User: The target is a C4-dicarboxylate ABC transporter substrate-binding protein.

Target sequence: MTLDRRAFLRNTAALTAGSMLTLPGAAAMAQDVPMLTGVTYLPPSYADLMYGSQGFVDRVNDKSGDTVTIDFYDSGRLLSADEQLPALRSGNIDFMFHTTSYVTRSLPMLGVLGLPGVVGPLYENPDRLKRGAPLFELIADEMKKSGLMLLSLGGGIMEPEYIWSTDEGPVRSLDDLKGKRVRVVSFEATSAVEDFGGASVRIPSSELYLALQRGTVDAAVANISTINGRSIEEQVTHVYRMPVTGFTIGIFFTVERWESYDQSVRDALIEAAEWFDEENARTANVDYFEGKYWPAFREAGMEVIEPDEAELARFDKSVAGVREKWLSEVGEVGERAIALALGEQS

Starting minibinder: SEFEDIMDEFEELMDKVIEKYGGFLGRRVRQSLKRFEDFKKKGKMNPANLEIMLKIMKYNLEEDSDEDDEDLEEYKKAIEKMLKRLEKLQ

Predicted starting complex, target first:
Amino acid sequence: MTLDRRAFLRNTAALTAGSMLTLPGAAAMAQDVPMLTGVTYLPPSYADLMYGSQGFVDRVNDKSGDTVTIDFYDSGRLLSADEQLPALRSGNIDFMFHTTSYVTRSLPMLGVLGLPGVVGPLYENPDRLKRGAPLFELIADEMKKSGLMLLSLGGGIMEPEYIWSTDEGPVRSLDDLKGKRVRVVSFEATSAVEDFGGASVRIPSSELYLALQRGTVDAAVANISTINGRSIEEQVTHVYRMPVTGFTIGIFFTVERWESYDQSVRDALIEAAEWFDEENARTANVDYFEGKYWPAFREAGMEVIEPDEAELARFDKSVAGVREKWLSEVGEVGERAIALALGEQS
Amino acid sequence: SEFEDIMDEFEELMDKVIEKYGGFLGRRVRQSLKRFEDFKKKGKMNPANLEIMLKIMKYNLEEDSDEDDEDLEEYKKAIEKMLKRLEKLQ
């Protein structure tokens, strides 16, 4: 990939210097066509999560390159996960793909996507998060109050984060959390784990493998994408499929930057966002998780435990405080968001 | 001031890259210069914003660099030096 770009740049530069027939119009268009800087902290090795993000970029560049191009920086090469939102707000980048759970402290309305008790219904009903759906529009309107234009949430959330555990500290029920050290990354997951007597430890996915191997934690609240992408299946033998929390990949601009573009540029980005809505969550959840990762994990002997209705109800009752705390931050609009997420009419 | 010196040197470097290089690198740097000038015009230039712009330029020069291109290596070193100087201003 990188070597092909270098060869392209040299060949284009040489041709521009030496050829009238192939380059005068192209050079003029290159100077006039907007180039947007887009970032993600995620590397291409997260094939499941990056399919949508890279596909959005490729679709714009391949189908609309005469109108707008995207210069895309992945892997945190330009900006780490924590640097993305500040750089976006300052105007130093045009847009970001970002994991919604990483920014809920700064953008509380996105927390609705990760609330225990709400994640399951959202996962089962992905159309609720497509552009134009009432829930999406409510979230996007609230984001505008913070100066952010939300282009897409990828047409759904990723499969929920479940509780993965080692052979020495198996978690097969909520009661098994008592006394366990459990890796988390979000406030929602922290609160949920602690309600059942677990000890939460905030550990980034990059450090999770060693933490499990060394016994610093007994279990992890994590998405199957992290399990596969970080080889965590080598350290865990059990998964209790309680839908603890969730996330998606959102596409974020500032309102100011979005409104500065010509309408044709916005139209090209919207067309790619409609594709992203159809493909991002579907591809990850269906083609990668269901089609590849779950079968491989089961074949390798992973014990997969499903909570029954009583366990789900018990979980929902216990984590009501997480919902109440979130509502205190976002106010009555959060009540409407939860209602829409659960399929109720507003 | 030292901050203003760094800004002037960065702008001068971007002008040199634009003059010498076409193609994708030149296009990236023209975009960076436009953003830099917009920030100056709007009074948004401060050490934090300049640091982000220098980091973006560092990556652009590193990704598109030709190891046989002595001028690109010189520009990469100049950006590194500007970043270190900016860090001292905190």
């Amino acid at each position: 990939m990188t070597l092909d770009r270098r060869a392209f740049l040299r060949n284009t530069a040489a041709l521009t210097a030496g050829s009238m027939l192939t380059l005068p119009g192209a050079a003029a268009m290159a100077q006039d066509v907007p180039m947007l800087t887009g970032v993600t902290y995620l590397p291409p090795s997260y094939a499941d999560l990056m399919y949508g993000s890279q596909g959005f970029v490729d679709r714009v560049n391949d189908k609309s390159g005469d109108t707008v191009t995207i210069d895309f920086y992945d892997s945190g090469r330009l900006l780490s996960a924590d640097e993305q939102l500040p750089a976006l707000r300052s105007g130093n980048i045009d847009f970001m793909f970002h994991t919604t759970s990483y920014v809920t402290r700064s953008l509380p309305m996105l927390g609705v996507l990760g609330l225990p008790g709400v994640v399951g219904p959202l996962y089962e009903n992905p159309d609720r998060l497509k552009r134009g759906a009432p829930l999406f529009e409510l979230i996007a309107d609230e984001m505008k109050k913070s100066g952010l234009m939300l282009l897409s949430l990828g047409g759904g959330i990723m499969e929920p984060e479940y509780i993965w555990s080692t052979d020495e500290g198996p978690v097969r029920s909520l009661d098994d959390l008592k006394g366990k050290r459990v890796r988390v990354v979000s406030f929602e997951a922290t609160s949920a784990v602690e309600d059942f007597g677990g000890a939460s430890v905030r550990i980034p996915s990059s450090e999770l493998y060693l933490a499990l191997q060394r016994g610093t934690v007994d279990a992890a609240v994590a998405n199957i994408s992290t399990i596969n992408g970080r080889s965590i299946e080598e350290q865990v033998t059990h998964v209790y499929r309680m839908p603890v929390t969730g996330f998606t990949i959102g596409i974020f601009f500032t309102v100011e930057r979005w409104e500065s573009y010509d309408q044709s540029v916005r139209d090209a980005l919207i067309e790619a966002a409609e594709w992203f809505d159809e493909e991002n969550a579907r591809t990850a959840n269906v083609d990668y998780f269901e089609g590849k990762y779950w079968p491989a994990f089961r074949e390798a002997g992973m014990e997969v435990i499903e909570p029954d209705e009583a366990e789900l109800a018990r979980f929902d009752k216990s984590v009501a405080g997480v919902r109440e705390k979130w509502l205190s931050e976002v106010g009555e609009v959060g009540e409407r968001a939860i209602a829409l997420a659960l399929g109720e009419q507003s | 001031s030292e901050f203003e010196d760094i800004m002037d040197e960065f702008e001068e470097l971007m002008d040199k890259v634009i003059e010498k290089y076409g193609g994708f690198l030149g296009r990236r740097v023209r975009q960076s210069l436009k953003r830099f000038e917009d920030f100056k015009k709007k009074g948004k230039m401060n050490p934090a914003n300049l640091e982000i712009m220098l980091k973006i330029m560092k990556y652009n020069l590193e990704e598109d660099s030709d190891e046989d291109d002595e001028d690109l290596e010189e520009y990469k070193k100049a950006i590194e030096k500007m970043l270190k100087r900016l860090e001292k201003l905190q």

Expert: Every structure and binding outcome here is computed rather than measured.

User: The first step gives the binder phenylalanine in place of Leu25 and tyrosine in place of Phe39. Leu25 has no stable target contact, while Phe39 rests against target Ser90, Gly91 and Asn92. Is the variant predicted to bind less or more avidly than the start?

Expert: Less avidly, so the start remains the baseline. Phe25 makes no lasting contact, and Tyr39 touches only target Gly91, hydrogen bonding to its backbone. The binder shifts, and its Arg27 and Arg35 lose some contacts. The added hydroxyl may fit this loop poorly, but either change could be responsible.

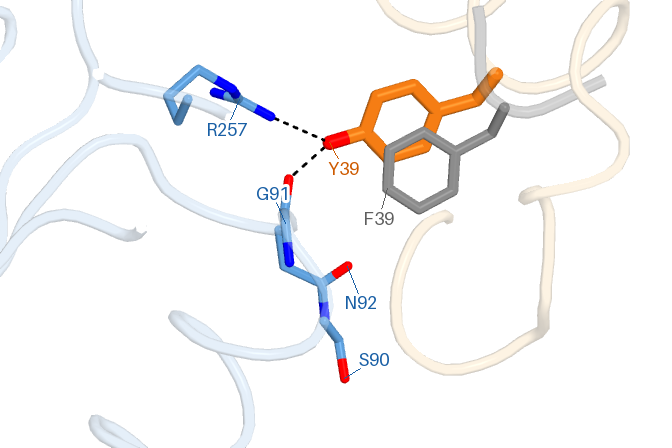
Tyrosine in place of Phe39, with the old side chain gray, the new one orange, and target Ser90, Gly91, Asn92 and Arg257 blue. Throughout, dashed lines are the polar contacts of just the one model drawn; the text follows the consensus of the predictions, so the two can differ.

User: Is glycine in place of Asp66, a binder loop residue with no regular target partner, a predicted upgrade or downgrade?

Expert: Neither; a sideways move, and the baseline stays. Glycine finds no partner either, so the lost charge and added flexibility probably matter little here.

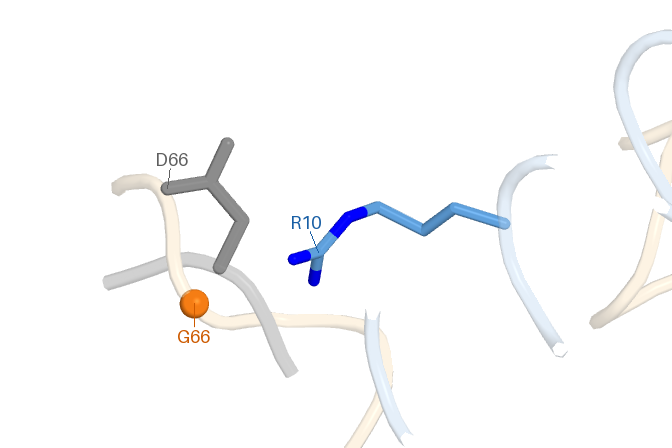
Glycine in place of Asp66, with target Arg10.

User: Asn49, in the binder's third helix, grazes target Ser90 and Asn92. Rate leucine in place of Asn49 as positive, negative or null for predicted affinity.

Expert: Negative, most likely, so Asn49 stays. Leucine settles against target Asn92, but the pose moves and binder Arg35 and Phe39 both lose their packing against that residue. A larger, nonpolar side chain may disturb how its neighbors fit around this polar loop residue.

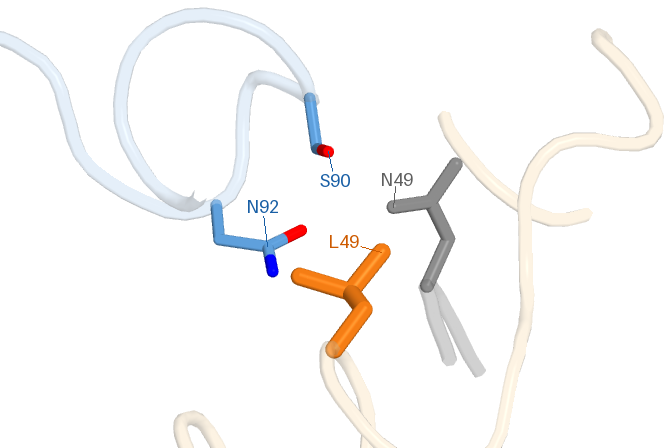
Leucine in place of Asn49, with target Ser90 and Asn92.

User: With serine in place of Leu25, a second-helix residue with no hold on the target, is the binder expected to bind less or more avidly?

Expert: About equally avidly, and the change is not kept. Serine also stays off the target. Elsewhere, binder Arg30 gains a salt bridge to target Asp32, binder Glu63 nears the like-charged target Asp71, and binder Arg35 loses its packing against target Asn92. These effects may cancel.

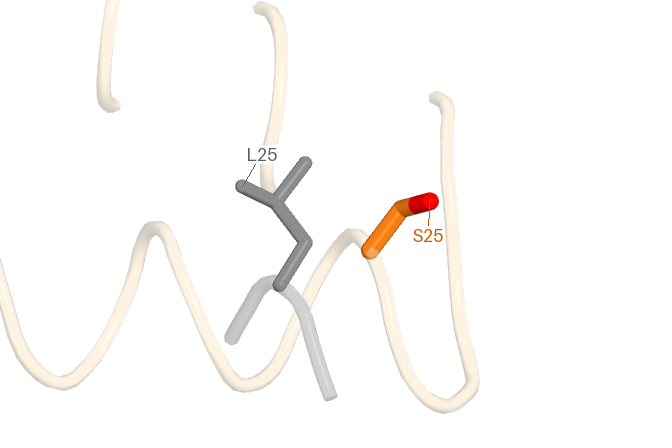
Serine in place of Leu25, with no target residue near enough to draw.

User: The next step puts glutamine in place of Arg28 and asparagine in place of Gln31, both in the binder's second helix. Arg28 forms a salt bridge with target Asp71 and a hydrogen bond with target Tyr73; Gln31 just brushes target Met35. Upgrade or downgrade?

Expert: A predicted upgrade, and both changes enter the baseline. Gln28 lies against target Met35 and hydrogen bonds to Asp71, while Asn31 hydrogen bonds to the Met35 backbone. Binder Arg30, Lys44 and Asn49 also gain polar contacts with target Asp32, Ser90 and Asn92, respectively. Shorter side chains ending in amides may fit these target strands more closely, though neither change can be credited alone.

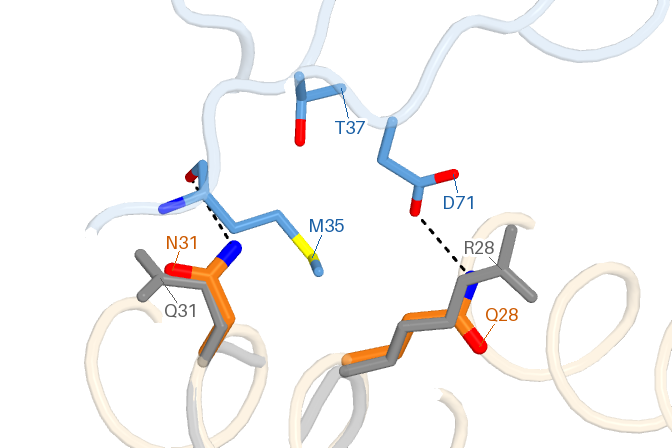
Glutamine in place of Arg28 and asparagine in place of Gln31, with the old binder overlaid on the new pose beside target Met35, Thr37 and Asp71.

User: Binder Tyr59, in the third helix, leans on target Tyr73 and Arg77 and hydrogen bonds to the latter's backbone. How does leucine in place of Tyr59 rate for predicted affinity?

Expert: Positive, most likely, and Leu59 joins the baseline. It keeps the packing against target Tyr73 and Arg77 and adds Leu78. As the pose adjusts, binder Asn31 nestles against target Met35 and binder Glu63 leaves the like-charged target Asp71, although some contacts with target Asn92 go. A compact, branched hydrophobe seems to suit this patch enough to outweigh the lost hydrogen bond.

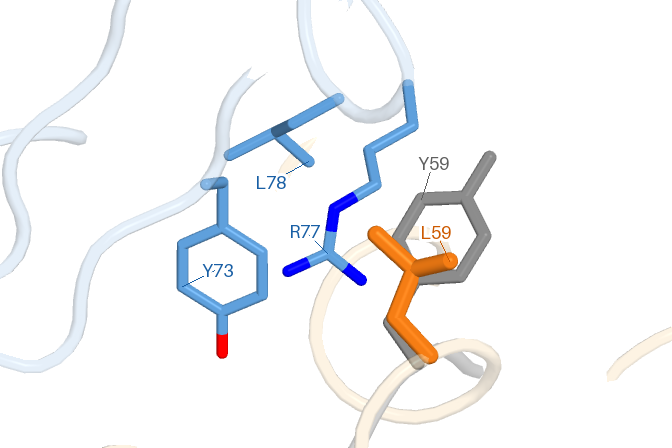
Leucine in place of Tyr59, with target Tyr73, Arg77 and Leu78.

User: In this baseline, binder Arg30 only skims target Asp32. Does lysine in place of Arg30 make modelled binding less or more avid?

Expert: About equally avid, so Arg30 stays. Lysine skims target Gln31 instead. Both side chains are positive and only marginally engaged, which probably explains the tie.

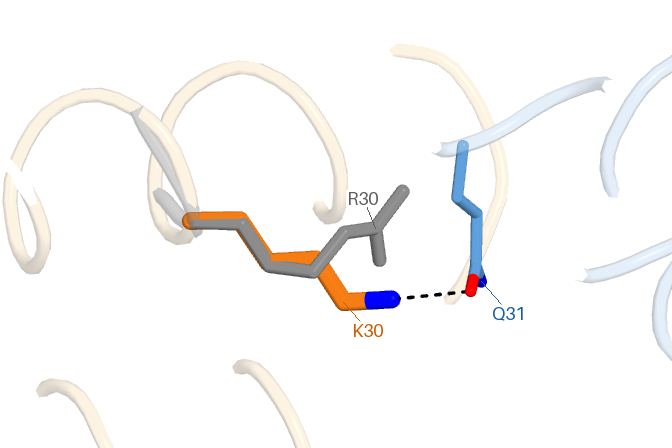
Lysine in place of Arg30, with the old binder overlaid on the new pose beside target Gln31.

User: Now take lysine in place of Arg27 and arginine in place of Lys55. Binder Arg27 lies against target Met35 and Thr69, hydrogen bonding to Thr69 and the Val33 backbone. Binder Lys55 scarcely reaches target Leu78. Upgrade or downgrade?

Expert: A sideways move in the predictions, and neither is kept. In an altered pose, Lys27 retains only the contact with target Met35, while Arg55 hydrogen bonds to the target's Leu78 backbone and forms a salt bridge with its Glu83. Gains on one helix may offset losses on the other.

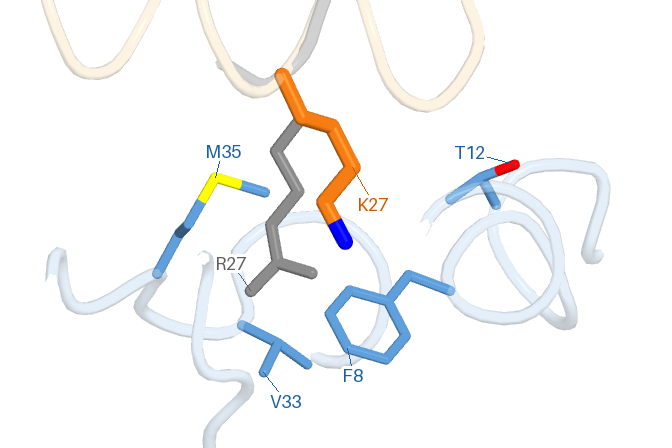
Lysine in place of Arg27, with the old binder overlaid on the new pose beside target Phe8, Thr12, Val33 and Met35.

User: Lys42, late in the binder's second helix, makes glancing contact with target Glu256. Rate histidine in place of Lys42 for expected affinity.

Expert: Null, most likely, and the baseline holds. The shorter, mostly neutral histidine has no consistent target contact, suggesting that the lysine contributes little.

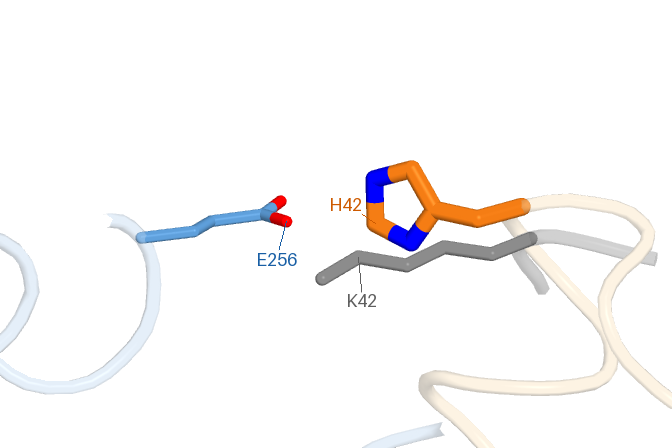
Histidine in place of Lys42, with target Glu256.

User: Binder Arg35, in the second helix, presses against target Asn92, hydrogen bonds to its backbone and forms a salt bridge with target Asp94, though it lies near the target's positive Arg257. With histidine in place of Arg35, is predicted binding less or more avid?

Expert: Less avid, so Arg35 stays. The binder repositions, and histidine merely grazes target Arg257. It probably lacks the reach and charge to engage the loop as arginine does.

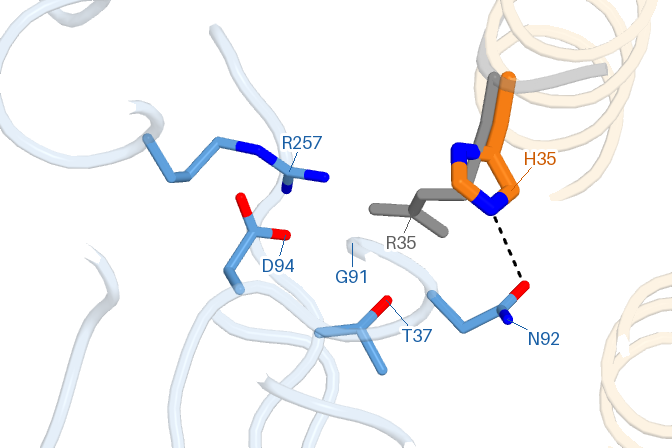
Histidine in place of Arg35, with target Thr37, Gly91, Asn92, Asp94 and Arg257.

User: Consider methionine in place of Phe24 and aspartate in place of Asn60. Binder Phe24 sits against target Met35 and Asp71, and binder Asn60 hydrogen bonds to target Tyr73. Is that a predicted upgrade or downgrade?

Expert: Neither, and the baseline is unchanged. The pose moves, but Met24 still meets target Met35, and Asp60 keeps the bond to target Tyr73 while bringing negative charge near target Asp71. Preserving the main contacts may be enough to tolerate that repulsion.

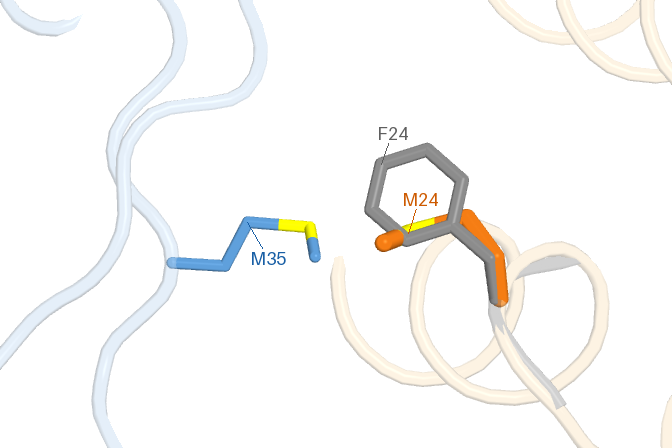
Methionine in place of Phe24, with the old binder overlaid on the new pose beside target Met35.

User: Rate leucine in place of Glu12 together with glutamine in place of Glu63. Binder Glu12, in the first helix, has no target partner; binder Glu63 forms a salt bridge with target Arg77.

Expert: Most likely null for predicted affinity, so neither carries forward. The binder shifts, and neither new residue holds a target contact. The salt bridge appears dispensable, though the paired change leaves that uncertain.

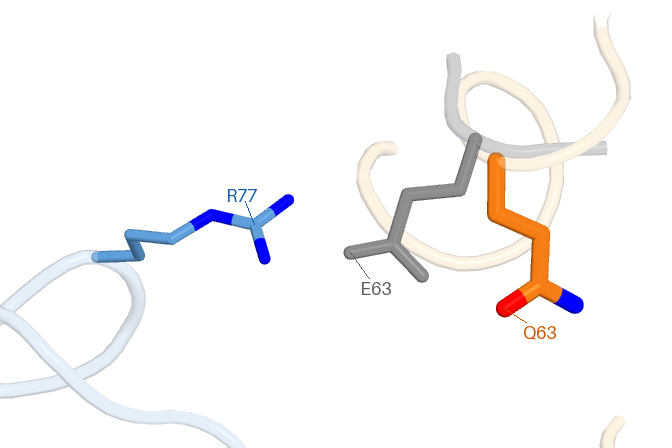
Glutamine in place of Glu63, with target Arg77.

User: Binder Glu11, also in the first helix, makes no lasting target contact. Is binding expected to be less or more avid with arginine in place of Glu11?

Expert: About equally avid, so Glu11 stays. The pose changes, but arginine finds no partner, which is probably why reversing the charge matters little.

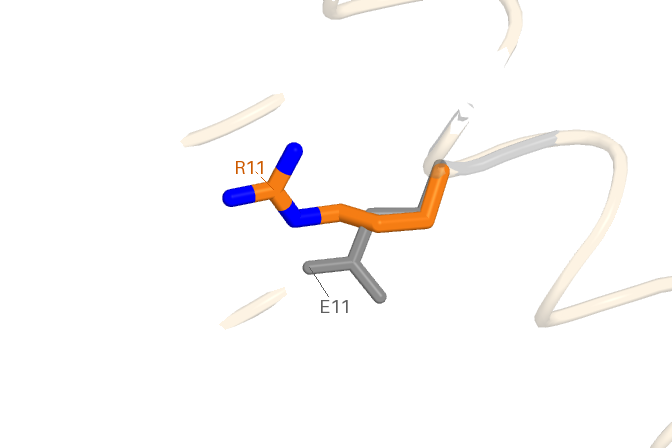
Arginine in place of Glu11, with the old binder overlaid on the new pose and no target residue near enough to draw.

User: At that same unengaged position, is tyrosine in place of Glu11 an upgrade or a downgrade?

Expert: A predicted sideways move, and it is not kept. Despite some repositioning, the ring gains no stable contact, so aromatic bulk seems to offer nothing here.

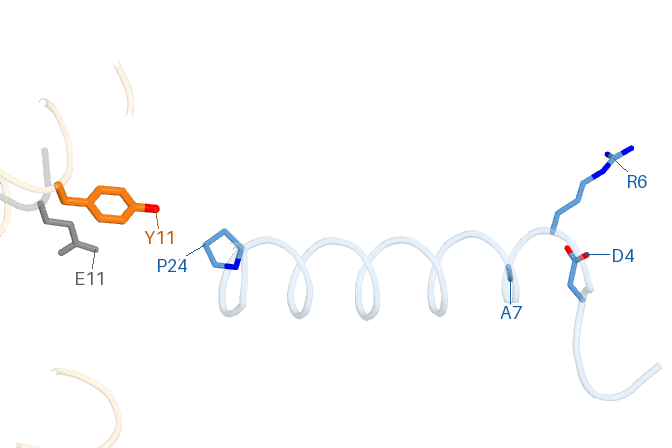
Tyrosine in place of Glu11, with target Asp4, Arg6, Ala7 and Pro24.

User: Rate glutamine in place of Glu11 together with serine in place of Met53. Met53, in the binder's third helix, lightly touches target Asn92.

Expert: Null for computed affinity, most likely, and the baseline stands. Gln11 remains unengaged, and Ser53 still brushes target Asn92. As the pose moves, binder Lys44 loses its hydrogen bond to target Ser90, and binder Arg35 parts from both target Asp94 and Arg257. Relieved repulsion may balance lost attraction.

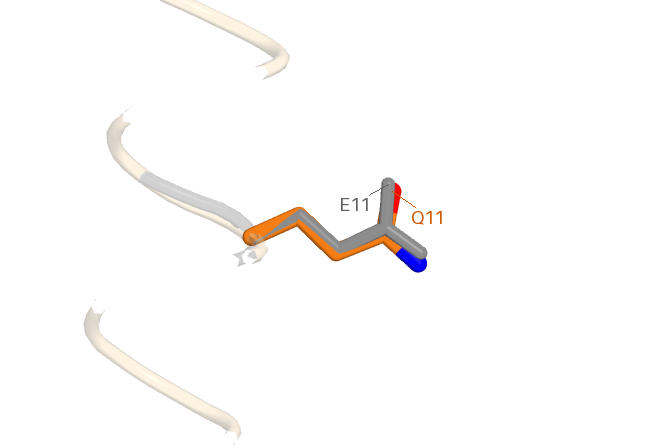
Glutamine in place of Glu11, with the old binder overlaid on the new pose and no target residue within drawing range.

User: Which design is best overall, and what does this target want from a binder?

Expert: The best carries glutamine in place of Arg28, asparagine in place of Gln31 and leucine in place of Tyr59. It is predicted to bind far better than the start, with a confidently modelled interface.

Its sequence is: SEFEDIMDEFEELMDKVIEKYGGFLGRQVRNSLKRFEDFKKKGKMNPANLEIMLKIMKLNLEEDSDEDDEDLEEYKKAIEKMLKRLEKLQ

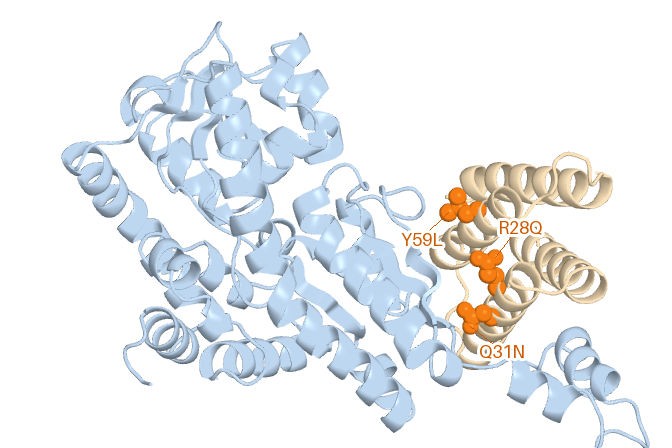
The whole final complex, with the target pale blue, the binder pale orange and side chains that differ from the start as orange spheres.

The predictions favor an interface carried by the binder's second and third helices. Facing target Met35 and Asp71, they favor the neutral amides Gln28 and Asn31, supported only as a pair. Beside them, binder Phe24 supplies hydrophobic packing and Arg27 supplies hydrogen bonds.

Against target Tyr73, Arg77 and Leu78, they prefer leucine to tyrosine at binder position 59. Binder Ile52 and Ile56 extend that hydrophobic face, though neither is varied, and Asn60 offers target Tyr73 a polar partner.

Along the target loop around Asn92, they favor a long, positive Arg35, a small, polar Asn49 and, less certainly, a plain aromatic Phe39 on the binder. Arg35's value probably goes beyond its salt bridge, which one variant loses at no clear cost.

The changes to avoid, by these predictions, are histidine at 35, leucine at 49, and tyrosine at 39 combined with phenylalanine at 25. Those tried at peripheral binder positions such as 11, 30, 42 and 66 leave expected binding about the same.